The target was a DUF1330 domain-containing protein.

Target sequence: MPAYLYGNIEVTRPDLYEEYRREVPALIAAHGGRYLVRGGAVSVLEGSGVPQRQVILEFPDMAHLQAFYTSPDYQRLVKIRQSASTGTLLAIEGC

Starting binder sequence: SALEELERYFEADLESLKEFFRRKREKGEFDEKYAYDLFRSAVESLHFMFVEMGKVTQEEFDRLKRKYLEKFRRFVRRVR

Structure prediction before any mutation:
Amino acid sequence: MPAYLYGNIEVTRPDLYEEYRREVPALIAAHGGRYLVRGGAVSVLEGSGVPQRQVILEFPDMAHLQAFYTSPDYQRLVKIRQSASTGTLLAIEGC
Amino acid sequence: SALEELERYFEADLESLKEFFRRKREKGEFDEKYAYDLFRSAVESLHFMFVEMGKVTQEEFDRLKRKYLEKFRRFVRRVR
């Protein structure tokens, strides 16, 4: 069953966040992930507005997603992302 | 434009792959086949986002793909 990493990100330090954006795509690919949404335009259909950046990644399964998230290479990037942004990351099991 | 956005993603993904494989080289872990496998995977993801979703034509995509493949080949030659 595929797994999805959802990111709802408000970038507070664009220069620092760009360092994260530059390094993470290769790491995603290395763990079998792919982008489904990559900072695309957002239209609000109901409810309040959303933060600036939306990301959805698809992984082969939850084990791959968890291996990506807990990997030492990604955990270094987490520190950069958290210093440059606020928001929510969720791991969501698919069908 | 969609084409300009696509090129920005090609540039970002190229730089991401170069950084990743430079680190692998520093650890004595550079594998040329794996490098091209990941480049191909990144290109396929962009193809889905832009060509299959109708944002750019196949011809426009292929022109950028060739440009960035050549850039990646130069990087691989330097690293190996």

However plausible, all structures and binding effects described here were computed, not measured.

## Mutant 1: A2S

Binder A2, at the start of helix 1, made no steady target contact. The A2S variant was predicted to bind far less tightly than the parent sequence, the best design so far. No reliable binding pose emerged. Serine favors helices less than alanine does, but the contacts did not explain so large a loss.

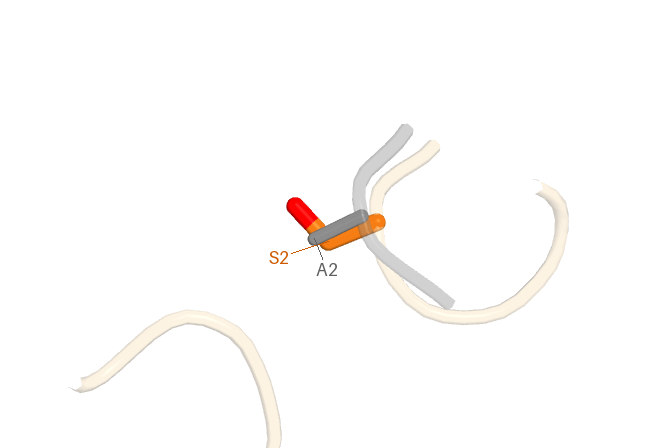
A2S overlaid on the parent pose, with the old side chain gray and the new orange; target residues, elsewhere blue, are too distant to appear. Throughout, dashed lines are the polar contacts of just the one model drawn; a bond that most other predictions lack is treated as absent in the text.

## Mutant 2: F20L

Binder F20, in helix 1, rested against target A26 and L27. With F20L, the modelled interaction lost strength, and the binder's placement became uncertain. The smaller leucine probably covered this nonpolar patch less fully.

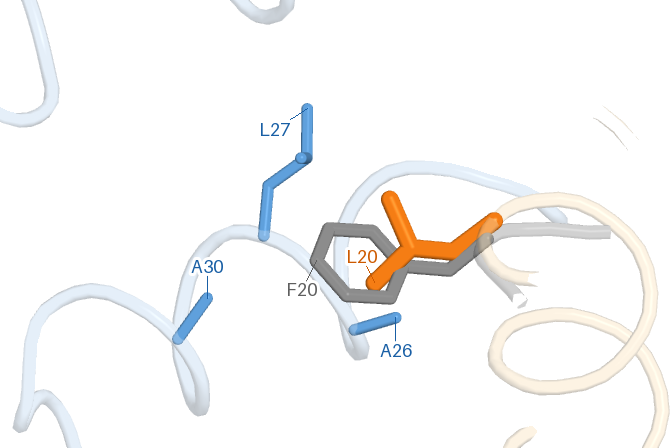
F20L with target A26, L27 and A30.

## Mutant 3: F20W

F20W enlarged the binder ring that lay on target A26 and L27. Per the model, it probably lowered affinity sharply. No dependable pose was found, suggesting that aromatic character was insufficient without the appropriate shape.

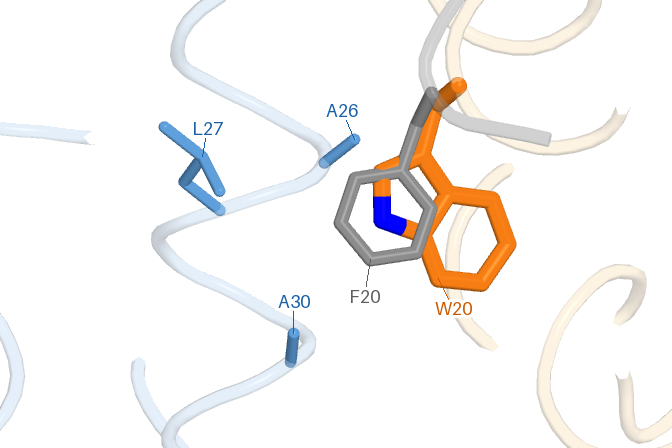
F20W beside target A26, L27 and A30.

## Mutant 4: R23E

Binder R23, in helix 1, formed a salt bridge with target E23 while lying near the like-charged target R76. In the presence of R23E, predicted binding appeared diminished. The pose was unresolved, but reversing the charge presumably replaced attraction to target E23 with repulsion.

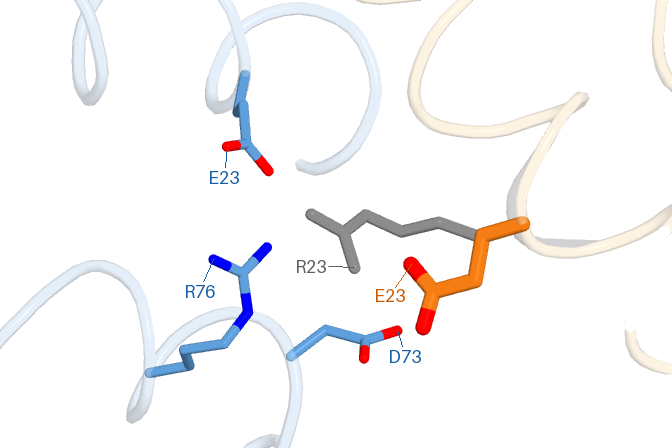
R23E overlaid on the parent pose, with target E23, D73 and R76.

## Mutant 5: L46E

Binder L46, in helix 2, only grazed target R38. The complex with the L46E variant was predicted to be less tight than that of the parent sequence. Its geometry was uncertain. Although glutamate can pair with arginine, leucine may have mattered more for packing within the binder.

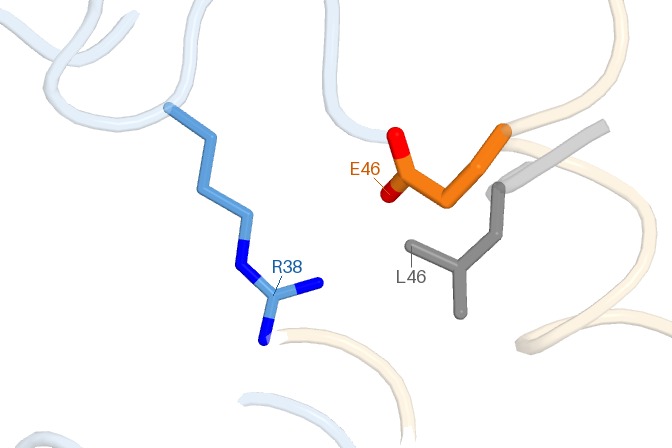
L46E overlaid on the parent pose, with target R38.

## Mutant 6: F20V

F20V put a short, branched side chain in place of the binder ring touching target A26 and L27. The computed interaction lost much of its strength, and no clear pose remained. Valine has less reach than leucine and suits helices less well, which may explain its larger penalty.

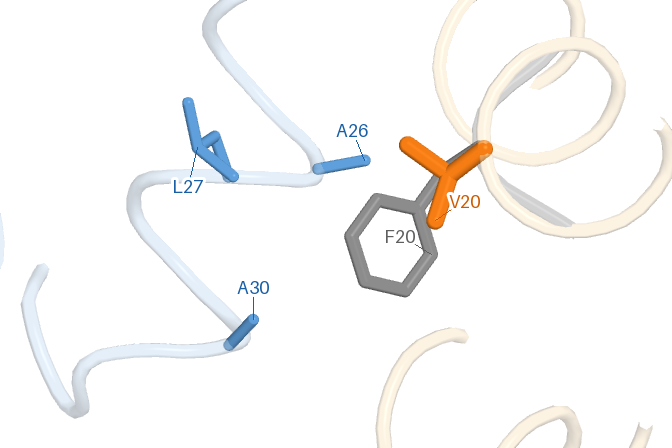
F20V overlaid on the parent pose, with target A26, L27 and A30.

## Mutant 7: R23W

R23W exchanged the binder arginine paired with target E23 for a bulky, neutral residue. According to the model, this probably reduced affinity greatly. The binder could not be placed reliably. Both mutations here removed the positive charge, suggesting that the salt bridge outweighed any repulsion from target R76.

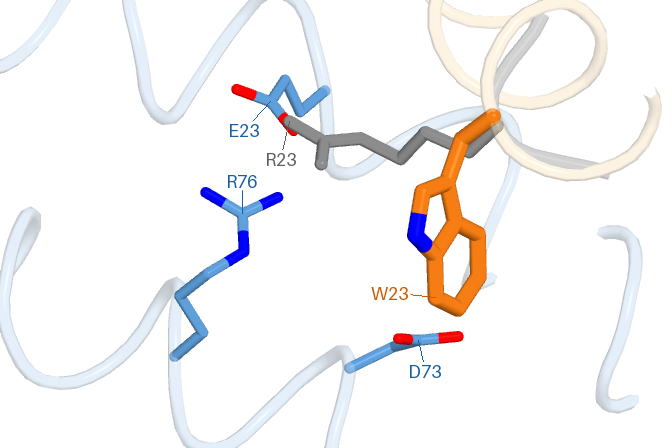
R23W overlaid on the parent pose, with target E23, D73 and R76.

## Mutant 8: L17M

Binder L17, in helix 1, sat against target A26. With L17M, modelled binding appeared weaker. The complex had no well-defined arrangement; perhaps flexible methionine filled the space less snugly than branched leucine.

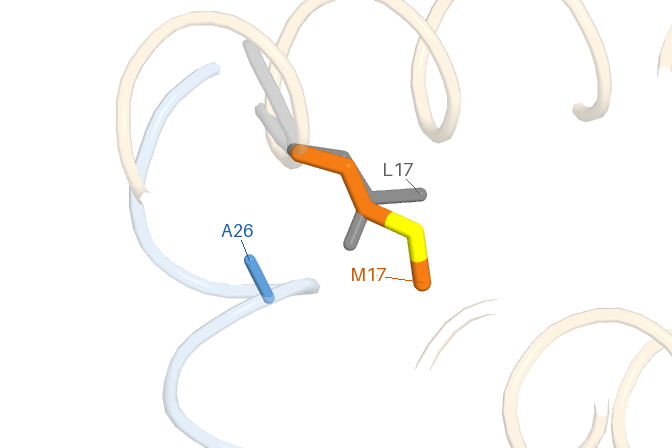
L17M with target A26.

## Mutant 9: A12E

Binder A12, in helix 1, made only glancing contact with target R38. The A12E variant was predicted to bind more tightly than the parent sequence. The glutamate formed a salt bridge with that arginine, which binder D13 also engaged. This attraction apparently outweighed the nearby negative charge of target E18. A12E was carried forward into the parent sequence.

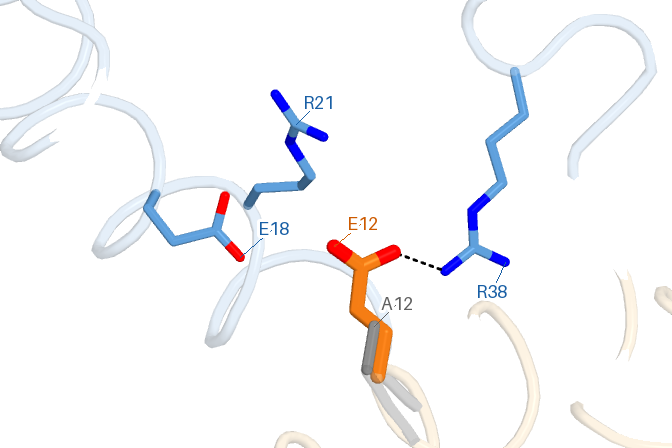
A12E with target E18, R21 and R38.

## Mutant 10: F20E

In the new parent sequence, binder F20 touched target A26, L27 and A30. The interaction made by the F20E variant lost considerable predicted strength. No trustworthy pose emerged, plausibly because burying a charge against nonpolar side chains is costly.

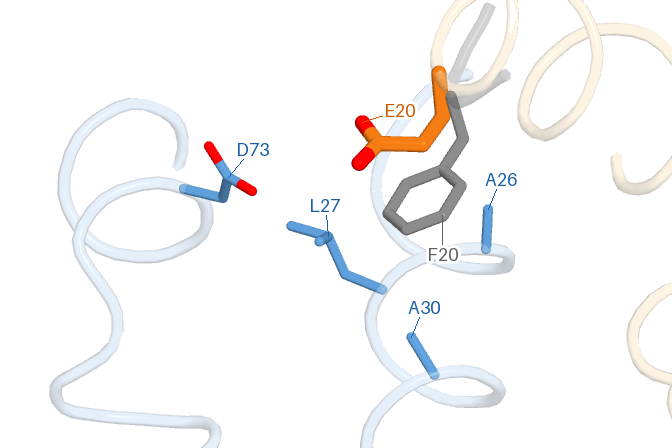
F20E overlaid on the parent pose, with target A26, L27, A30 and D73.

## Mutant 11: F48Y

Binder F48, in helix 2, leaned on L36 in a target strand. Per the model, adding a hydroxyl through F48Y probably cut affinity steeply. The new contacts could not be established, but the hydroxyl may have lacked a hydrogen-bond partner in nonpolar surroundings.

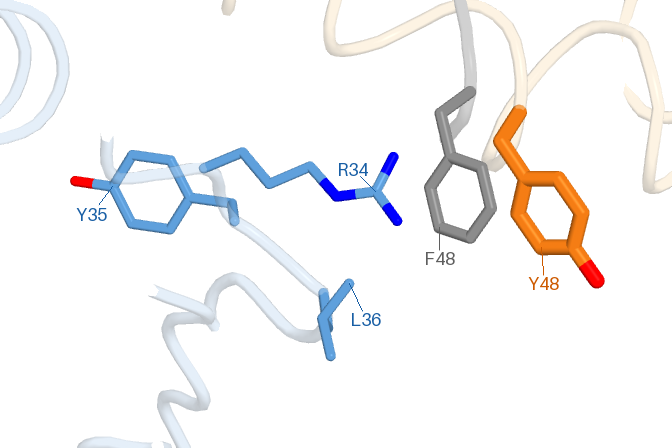
F48Y overlaid on the parent pose, with target R34, Y35 and L36.

## Mutant 12: S16A

Binder S16, in helix 1, hydrogen-bonded to the backbone of target R22, E23 and A26 and touched P25. In the presence of S16A, computed binding appeared diminished. Alanine packed against target E23, P25 and A26, but its only hydrogen bond ran backbone to backbone with R22. The packing probably could not compensate for the missing hydroxyl.

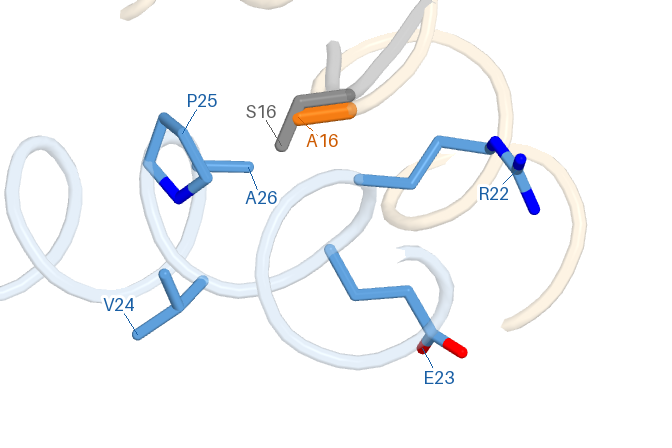
S16A with target R22, E23, V24, P25 and A26.

## Mutant 13: L17Y

L17Y replaced the binder leucine lying on target A26 with an aromatic residue. The variant was expected to bind far less tightly than the parent sequence. Its placement was unclear. Together with L17M, this suggested a space fitted to leucine, which a rigid ring would crowd.

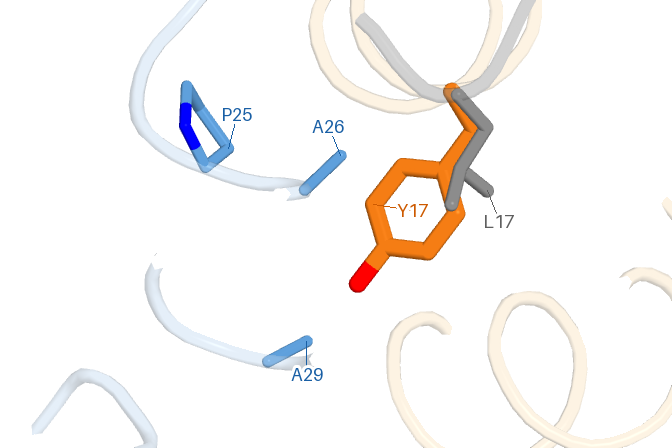
L17Y with target P25, A26 and A29.

## Mutant 14: L46T

L46T introduced a smaller, polar residue where binder L46 brushed target R38. The modelled interaction lost a great deal of strength. Threonine still only brushed R38, while binder E15 and S16 gained packing against target R22 and E23, respectively. These contacts did not explain the loss; as with L46E, the binder's internal packing may have suffered.

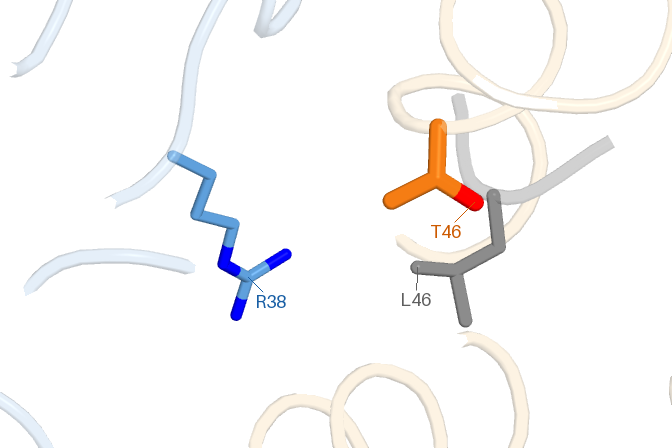
L46T with target R38.

## Mutant 15: S41Y

Binder S41, in helix 2, had no persistent contact with the target. Per the model, S41Y probably boosted affinity greatly. Tyrosine lay against target A29 and the loop residues G32 and G33, hydrogen-bonding to the backbone of both glycines. Binder S16 also gained packing against target E23. Glycine leaves its backbone accessible, which likely suited a flat ring tipped with a hydroxyl. S41Y joined A12E in the parent sequence.

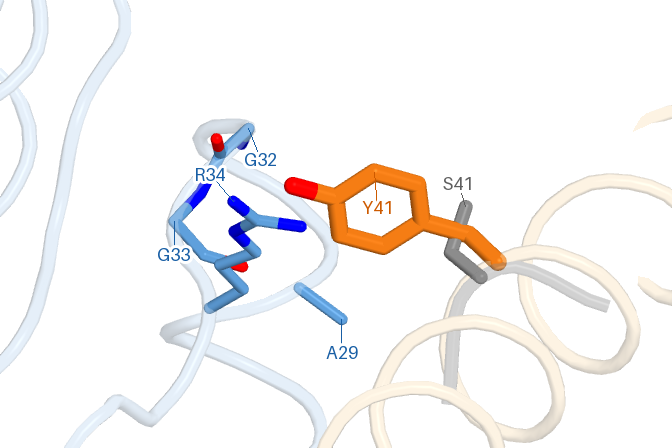
S41Y with target A29, G32, G33 and R34.

## Mutant 16: D13H

Binder D13, in helix 1, formed a salt bridge with target R38. With D13H, predicted binding appeared severely diminished, and no convincing pose was obtained. Histidine, being mostly neutral, presumably could not sustain the charge pairing, and binder E12 seemed unable to compensate.

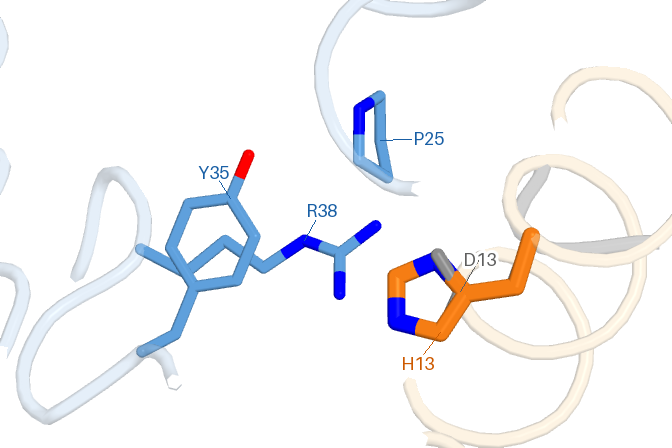
D13H overlaid on the parent pose, with target P25, Y35 and R38.

## Mutant 17: A42M

Binder A42, in helix 2, lacked any steady target contact. The complex with the A42M variant was predicted to be tighter than that of the parent sequence. Methionine reached target P25, A26 and A29, probably covering nonpolar helix surface that alanine was too short to touch. The mutation was kept.

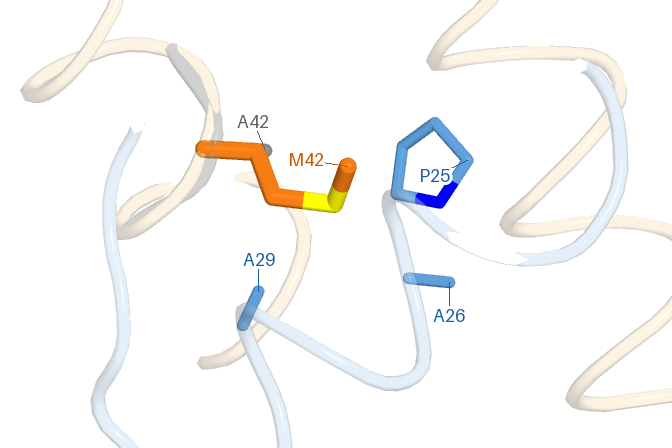
A42M with target P25, A26 and A29.

## The resulting design

The best design was A12E+S41Y+A42M. It had a confidently modelled interface and was predicted to bind far better than the starting sequence.

Final binder sequence: SALEELERYFEEDLESLKEFFRRKREKGEFDEKYAYDLFRYMVESLHFMFVEMGKVTQEEFDRLKRKYLEKFRRFVRRVR

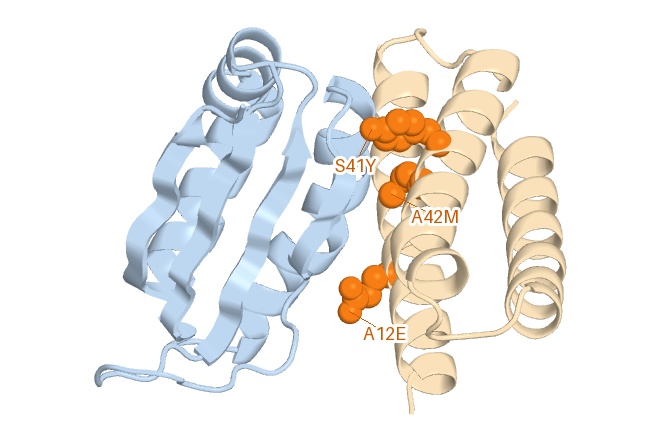
The final complex, with the target pale blue, the binder pale orange and the side chains of A12E+S41Y+A42M as orange spheres.

## What the predictions favored

The predictions favored close nonpolar coverage of the target helix from P25 to A30, supplied by binder F20, L38 and M42. Tyrosine at binder position 41 extended that coverage to the glycine loop and bonded to its backbone, while serine at 16 provided a small hydrogen-bonding group against the helix backbone. Binder F48 and M49 added large hydrophobic side chains, which in the final model lay on target strand residues R34 and Y35, respectively.

Charge pairing complemented this packing. Target R38 was best served by acidic residues at binder positions 12 and 13, alongside binder Y9, which packed against it and bonded to its backbone. Target E23 favored arginine at binder position 23.

The predictions argued against removing those charges or the binder's S16 hydroxyl, resizing or charging its F20, replacing its L17 with methionine or tyrosine, and adding polarity at its L46 or F48. Limited target contact was no guarantee that a binder position was free to change: larger residues at 12, 41 and 42 improved predicted binding, whereas every mutation tried at 2 and 46 weakened it.